User: The target is DNA polymerase III subunit chi from Alkalimarinus: MAKADFYILNNRDHGARLSFLARLVEKATKLGHRIYIHTNSSQQATEIDDYLWSYKIESFLPHNLSNNRDISAPVTIGHSKTCEHHNDLLINLASELPGFYKNFDRIAEIVIQDDIILKELRSHYRQIKGDGTEALIHDFRQT

The starting nanobody, numbered sequentially along the chain, is: QVQLQESGGGLVQPGGSLRLSCAASGTTLRTSDVGWYRQAPGKERELVASIDVFGKKEYAESVEGRFTISRDNVKNTLYLQMNSLKPEDTAMYYCRDEDKNSWGQGTQVTVSS

Here is the predicted structure of the unmutated complex.
């Protein structure tokens, strides 16, 4: 029974999206969750991996790329159309909602005030609601 | 239980203005897709304006430029500012929470000379 969480930030910068991602990952790993971060491509996966390494040095976040084969790490970053060994928390950074998203207990989407991200995640929200999956809004905007 | 209560309707002359309000309880409007619909006698209910959870506003072509949807998240209230009203705008106006599929009871707007 999958549940989706949409975190709507009051910032248009992609740096704010990455900062929120790192905080979400840190919180979820402290709570004992295993996280799969879905990206558009190997290039994006590497960029996210590099960012989390930098954040990890300051906050101690173990992670790996999905092709690394270290399934003991609490965070895996990938871009595959299929997903094995992951069913806890999906954080979607890809432009499309992955078809396997329902295999996860929870799905997180991080919304910033960038027109492209807004359009993409609005579409994801509609798809999730259309599939009958519960979608919760965490609104960090103050207007 | 979700409750939506519209107000602000009435009789107005062509070219006039009205502001409709929709007060909500049992739901949080800022975290739902919400909208205003209207139904004229003998016609189907039609979407007038909407605002989604992300803040994108959409308008029916017939009201674009004249009507403005807005949301006050502190008061948990949805608004429809209607300017340059025409006799064709005469209808019962309804507030809707799209995610809960909940409707208000409606407020009548009558535009007549």
């Amino acid at each position: 029974m999958a549940k989706a969480d949409f975190y709507i930030l009051n910032n248009r910068d992609h740096g704010a999206r990455l900062s929120f991602l790192a905080r979400l990952v840190e919180k979820a790993t402290k709570l004992g969750h295993r996280i799969y971060i879905h990206t558009n491509s190997s290039q994006q996966a590497t960029e996210i991996d590099d960012y989390l390494w930098s954040y990890k040095i300051e906050s101690f976040l173990p992670h790996n790329l999905s092709n690394n084969r270290d399934i003991s790490a609490p965070v895996t970053i990938g871009h595959s159309k299929t997903c094995e060994h992951h069913n806890d928390l999906l954080i979607n950074l890809a432009s499309e909602l992955p078809g396997f998203y329902k295999n996860f207990d929870r799905i997180a989407e991080i919304v910033i005030q960038d027109d492209i991200i807004l359009k993409e995640l609005r579409s994801h929200y509609r798809q999730i609601k259309g599939d009958g999956t519960e979608a919760l809004i965490h609104d960090f905007r103050q207007t | 239980q979700v409750q939506l209560q519209e107000s602000g309707g009435g009789l107005v002359q062509p070219g006039g203005s009205l502001r409709l309000s929709c007060a909500a309880s049992g739901t949080t409007l800022r975290t739902s897709d919400v909208g205003w619909y209207r139904q004229a006698p003998g016609k189907e209910r039609e979407l007038v304006a909407s605002i989604d959870v992300f803040g994108k506003k959409e308008y029916a072509e017939s009201v674009e430029g004249r009507f403005t949807i807005s949301r006050d998240n502190v008061k948990n209230t949805l608004y429809l500012q209607m300017n340059s009203l025409k006799p064709e705008d005469t209808a019962m106006y309804y507030c809707r929470d799209e995610d809960k599929n909940s409707w208000g009871q409606g407020t009548q707007v009558t535009v007549s000379s």

Expert: All structures and binding effects here are computed, not measured, and may be mistaken.

User: Claim: a mutant with valine in place of Thr31 in CDR1 binds about as well as the template, our best design so far. True or false?

Expert: True, as predicted. Both side chains rest against the target's Ile137 and are similar in shape, so the threonine hydroxyl seems dispensable. The template keeps Thr31.

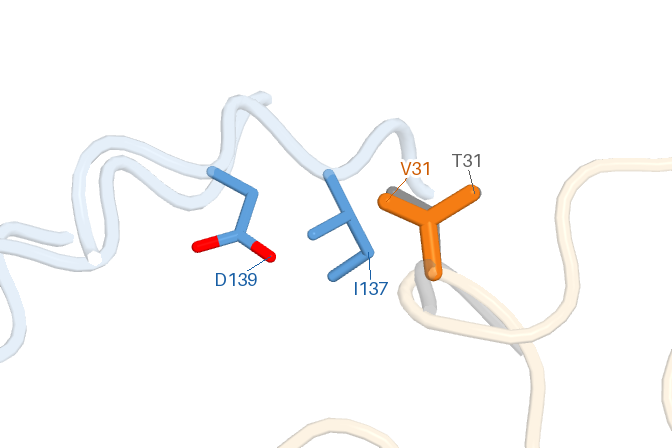
Valine in place of Thr31 near Ile137 and Asp139, with the old side chain gray, the new one orange and target residues blue. The close-ups each come from a single predicted structure, whose polar contacts are dashed; the discussion ignores those that don't recur across predictions.

User: Are leucine in place of Val53, glutamine in place of Phe54 and arginine in place of Glu58, all in CDR2, bad news for binding?

Expert: Yes, predicted binding suffers greatly, and no reliable complex emerges. In the template, Val53 lies against the target's Tyr125 and Ile137, while Glu58 only grazes its Arg126. Phe54 nestles among target residues Phe6, Ile8, Val111, Leu118, Leu121, Arg122 and Tyr125. Polar glutamine plausibly suits that largely hydrophobic pocket poorly, though the replacements cannot be judged separately.

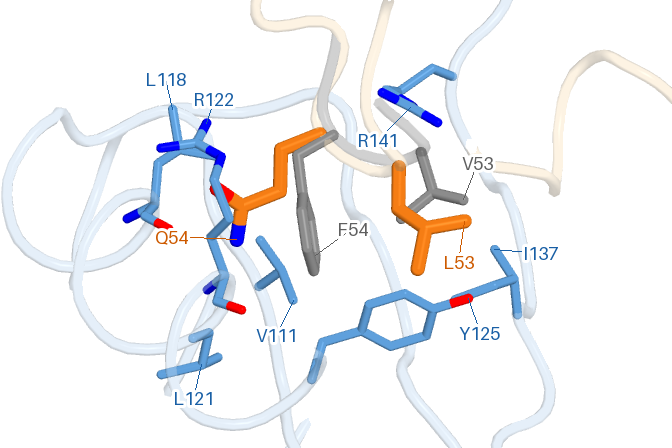
Glutamine 54 and leucine 53 laid onto the template's pose, near target Leu121, Tyr125 and Ile137.

User: Compared with the template, does arginine in place of Phe54 improve binding?

Expert: No, predicted binding declines sharply, with no dependable pose. This replacement alone is enough, probably because it removes the ring from the pocket and puts a positive charge beside the target's Arg122.

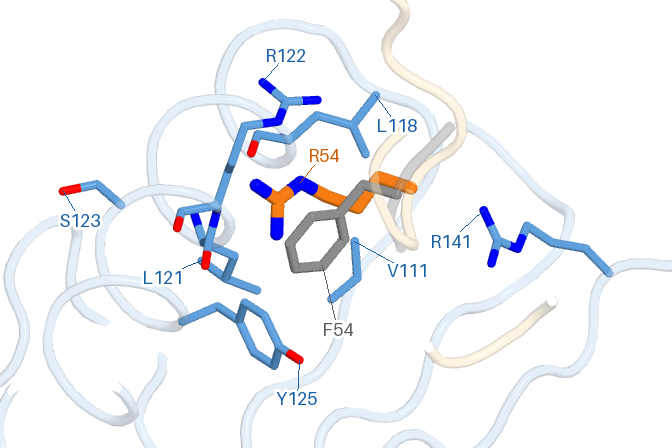
Arginine 54 laid onto the template's pose, near target Val111, Leu121, Arg122 and Tyr125.

User: Is the mutant with aspartate in place of Glu58 a tighter or looser binder than the template?

Expert: Neither; predicted affinity is about the same. The shorter acid loses the fleeting contact with the target's Arg126, which apparently contributes little. Glu58 stays.

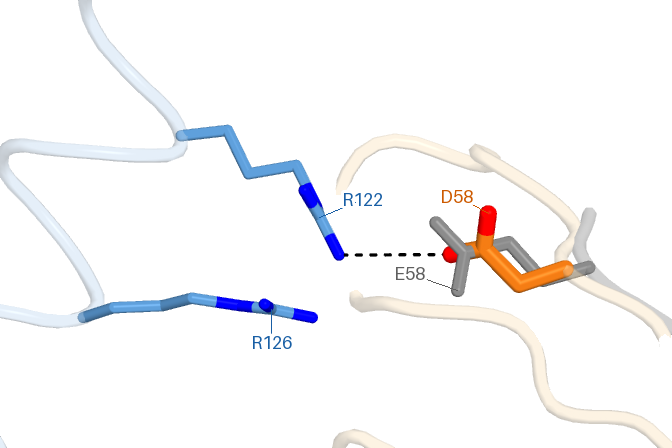
Aspartate in place of Glu58, with target Arg122 and Arg126.

User: Predict the consequence of isoleucine in place of Thr28, aspartate in place of Gly55 and tyrosine in place of Lys56.

Expert: Probably stronger engagement, and this mutant becomes the template. In CDR2, Gly55 only brushes the target's Arg141, whereas Asp55 forms a salt bridge with it. Tyr56 lies against the target's Arg122 as lysine does, but without the like charge. Position 28 in CDR1 makes no lasting contact either way. Better charge matching may outweigh the contacts lost, binder Asp52's bridge to Arg122 and Phe54's touch on Leu121, but no single replacement can take the credit.

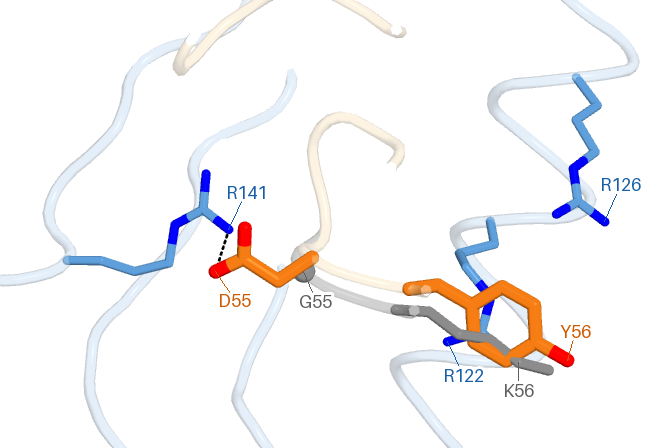
Tyrosine in place of Lys56 and aspartate in place of Gly55, with target Arg122, Arg126 and Arg141.

User: Claim: the mutant with lysine in place of Asp55 and the new template bind about equally. True or false?

Expert: False; the mutant is predicted to bind worse. The salt bridge to the target's Arg141 disappears, and lysine scarcely reaches that residue. Binder Asp52 also switches its bridge from target Arg126 to Arg122. Position 55 seems to favor an acid opposite the arginine, so Asp55 stays.

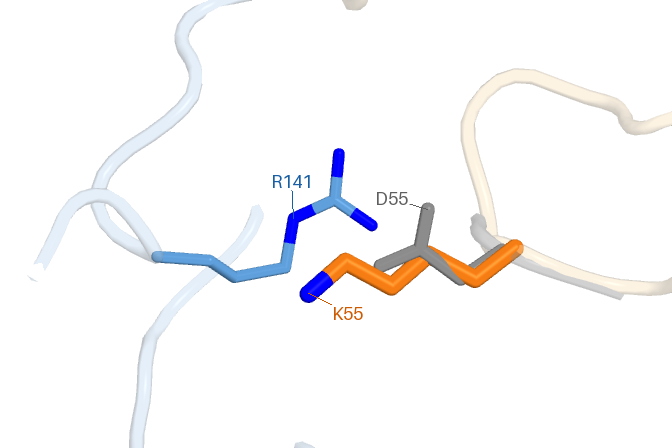
Lysine in place of Asp55, with target Arg141.

User: Is threonine in place of Phe54 bad news?

Expert: Yes, modelled binding suffers. Threonine touches the target's Leu118, Leu121 and Arg122, hydrogen bonding to the last, but loses the ring's contacts with Phe6, Ile8, Val111 and Tyr125. It is probably too small to fill the pocket. Binder Arg30 also comes up against the like-charged target Arg141.

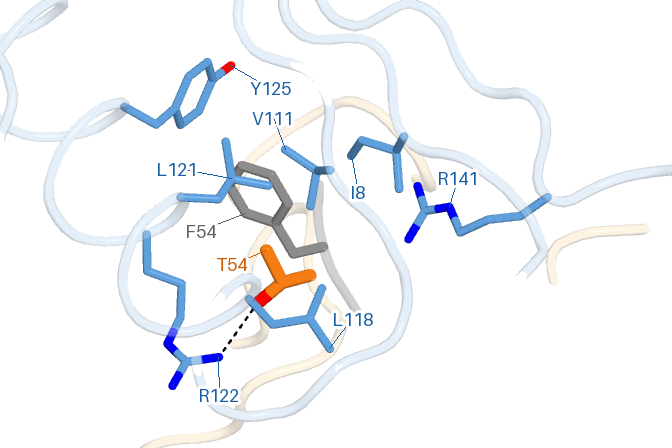
Threonine in place of Phe54, among target Ile8, Val111, Leu118, Leu121, Arg122 and Tyr125.

User: Does tryptophan in place of Tyr56 improve on the template?

Expert: No, predicted binding declines. Either ring leans on the target's Arg122, so that contact does not explain it. Binder Arg30 and framework Arg71 now sit near the target's Arg141, and repulsion there may contribute. Tyr56 stays.

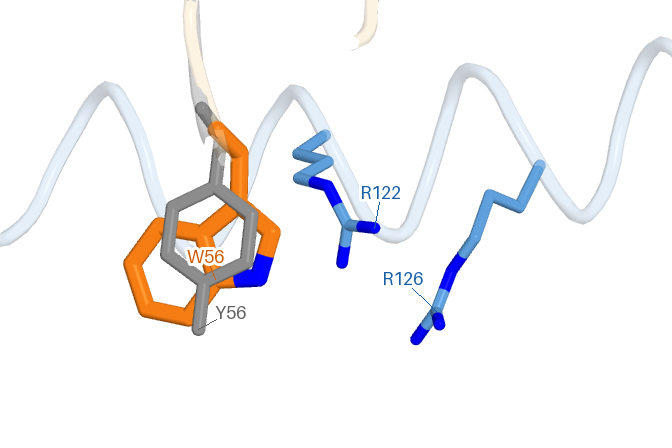
Tryptophan in place of Tyr56, with target Arg122 and Arg126.

User: Is binding tighter or looser with phenylalanine in place of Asp33, arginine in place of Phe54, glycine in place of Asp55 and glutamate in place of Asp99?

Expert: Far looser by prediction, with no credible pose. In the template, Asp33 in CDR1 touches the target's Tyr125 and, like Asp99 in CDR3, forms a salt bridge with its Lys129. The mutant removes the acids at 33 and 55 and lengthens the one at 99. Arginine at 54 is already very damaging alone, so the other effects are obscured.

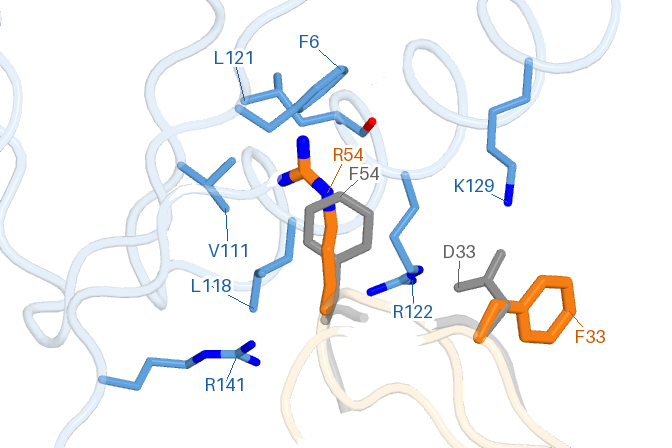
Arginine 54 and phenylalanine 33 laid onto the template's pose, near target Leu121, Arg122 and Lys129.

User: Predict what proline in place of Val53 does to engagement.

Expert: It probably strengthens it, making this the new template. Proline keeps valine's contacts with the target's Tyr125 and Ile137, and the backbone hydrogen bond to Arg141. Binder Asp33 gains a hydrogen bond to Tyr125, Asp52 regains its bridge to Arg122, and Phe54 trades Ile8 for Leu121. Proline restricts the backbone, so it may hold CDR2 in a shape that fits.

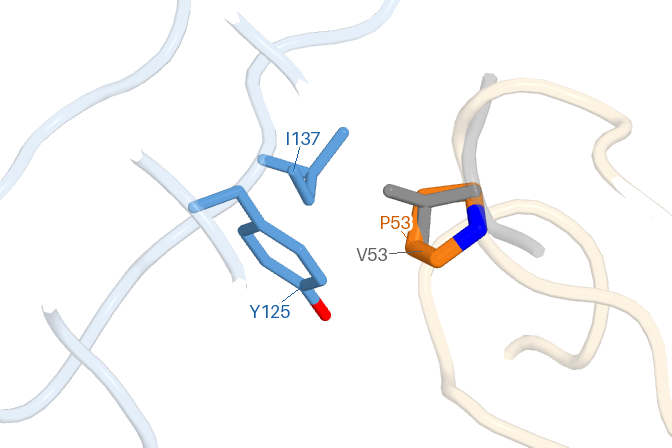
Proline in place of Val53, with target Tyr125 and Ile137.

User: Take serine in place of Arg30, histidine in place of Ser32, threonine in place of Val34 and arginine in place of Asn101. Claim: this mutant and the template bind about equally. True or false?

Expert: False; the mutant is predicted to bind better and becomes the template. In CDR1, Arg30's salt bridge to the target's Asp139 gives way to a hydrogen bond from Ser30, which also makes a backbone hydrogen bond with Arg141. The other replaced positions have no persistent target contact before or after. Framework Asn73 now meets the target's Gln142, while binder Asp33 leaves Tyr125. A small neutral residue may suit a spot so near Arg141, though serine's share is not isolated.

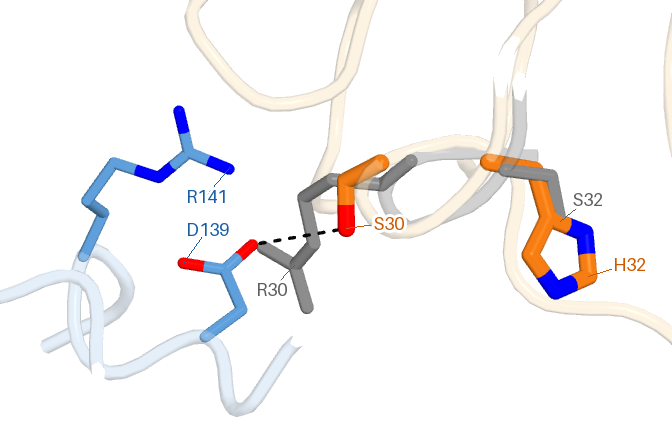
Serine in place of Arg30 and histidine in place of Ser32, with target Asp139 and Arg141.

User: Are serine in place of Thr31, glutamine in place of Asp52 and glycine in place of Pro53 bad news?

Expert: Yes, predicted binding suffers severely, and the pose is uncertain. Glutamine cannot make Asp52's salt bridges to the target's Arg122 and Arg126. Serine offers Ile137 less surface than threonine, and glycine lacks proline's rigidity and its ring against Tyr125 and Ile137. Any of these could contribute.

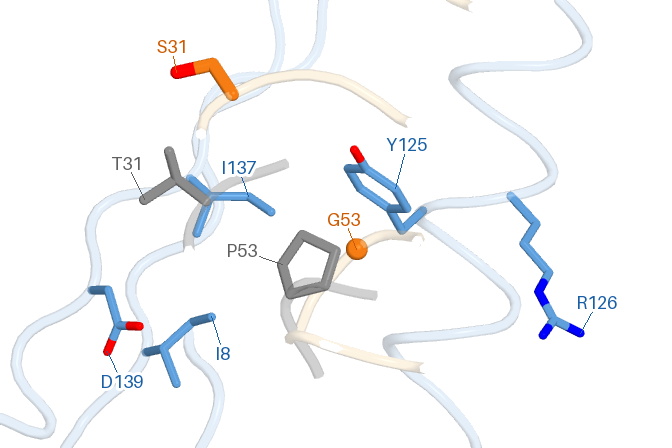
Glycine in place of Pro53 and serine in place of Thr31, near target Tyr125, Ile137 and Asp139.

User: Does binding improve with threonine in place of Ile28, arginine in place of Ser30, threonine in place of Asp99 and asparagine in place of Arg101?

Expert: No, it is predicted to decline. Arg30 restores the bridge to the target's Asp139 but crowds its positive Arg141. Thr99 hardly reaches the target's Lys129, losing aspartate's salt bridge, and positions 28 and 101 still make no stable contact. Binder Asp52 also loses its bridge to Arg126. Poorer charge matching is a likely cause, and the template stands.

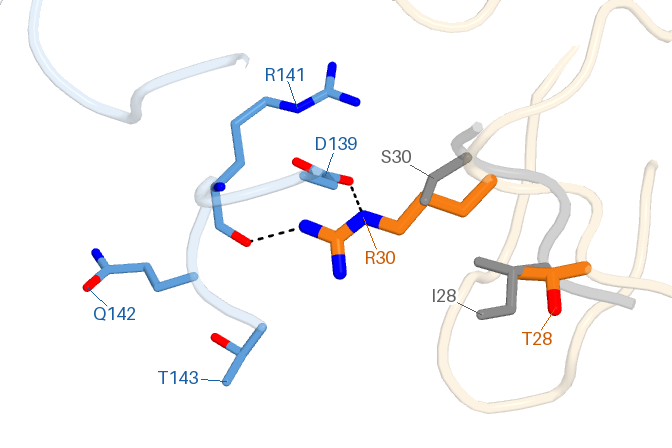
Arginine in place of Ser30 and threonine in place of Ile28, near target Asp139, Arg141 and Gln142.

User: Tighter or looser with tyrosine in place of Asp33, serine in place of Asp52, aspartate in place of Tyr56 and arginine in place of Asp99?

Expert: Much looser, the predictions say, with no trustworthy complex. The mutant removes the acids that pair with the target's Arg122, Arg126 and Lys129, and puts a positive charge where Asp99 faces Lys129. A new acid at 56, replacing the ring against Arg122, apparently cannot compensate.

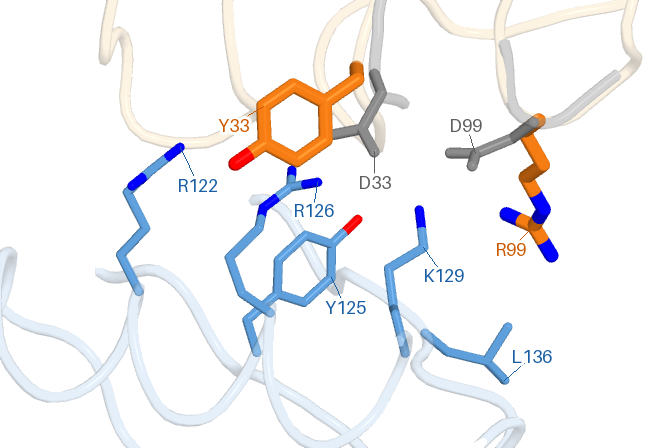
Tyrosine 33 and arginine 99 laid onto the template's pose, near target Tyr125, Arg126 and Lys129.

User: Predict the consequence of asparagine in place of Thr31, tyrosine in place of Asp52, glycine in place of Pro53 and tyrosine in place of Phe54.

Expert: Probably far weaker engagement, with no convincing pose. Asp52's bridging charge and Pro53's ring are gone, a more polar residue stands where Thr31 meets the target's Ile137, and the pocket must accept a hydroxyl. With these combined, tyrosine at 54 cannot be judged alone.

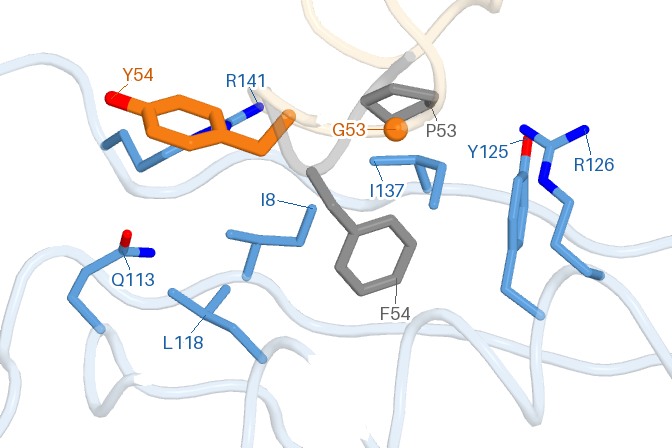
Tyrosine 54 and glycine 53 laid onto the template's pose, near target Leu118, Tyr125 and Ile137.

User: Which design is best overall, and what does this target want?

Expert: The current template, predicted to bind far better than the start, carries Ile28, Ser30, His32, Thr34, Pro53, Asp55, Tyr56 and Arg101: QVQLQESGGGLVQPGGSLRLSCAASGTILSTHDTGWYRQAPGKERELVASIDPFDYKEYAESVEGRFTISRDNVKNTLYLQMNSLKPEDTAMYYCRDEDKRSWGQGTQVTVSS

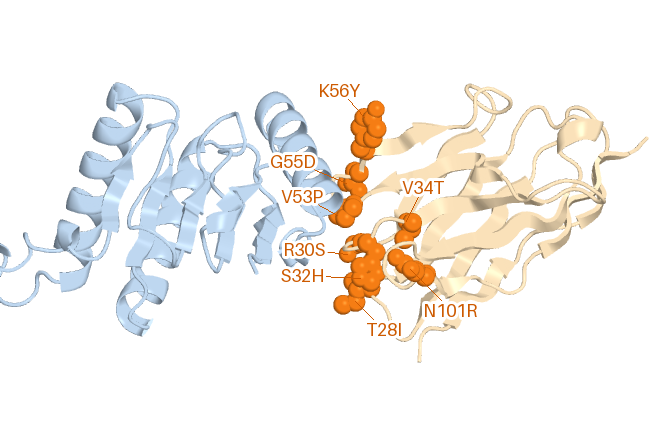
The final complex, with the target pale blue, the binder pale orange and side chains differing from the start as orange spheres.

The predictions favor a hydrophobic anchor surrounded by acids. Binder Phe54 fills the target pocket of Phe6, Val111, Leu121, Arg122 and Tyr125, with rigid Pro53 beside it against Tyr125 and Ile137. Threonine or valine at 31 also suits Ile137. Binder aspartates 33, 52 and 99 pair with the target's Arg122, Arg126 and Lys129, and Asp55 with its Arg141. Tyrosine is preferred to tryptophan at 56, and small, polar serine features in the best combination at 30.

The predictions argue against small or charged residues at 54, against stripping away those acids, and against positive side chains facing the target's Arg141.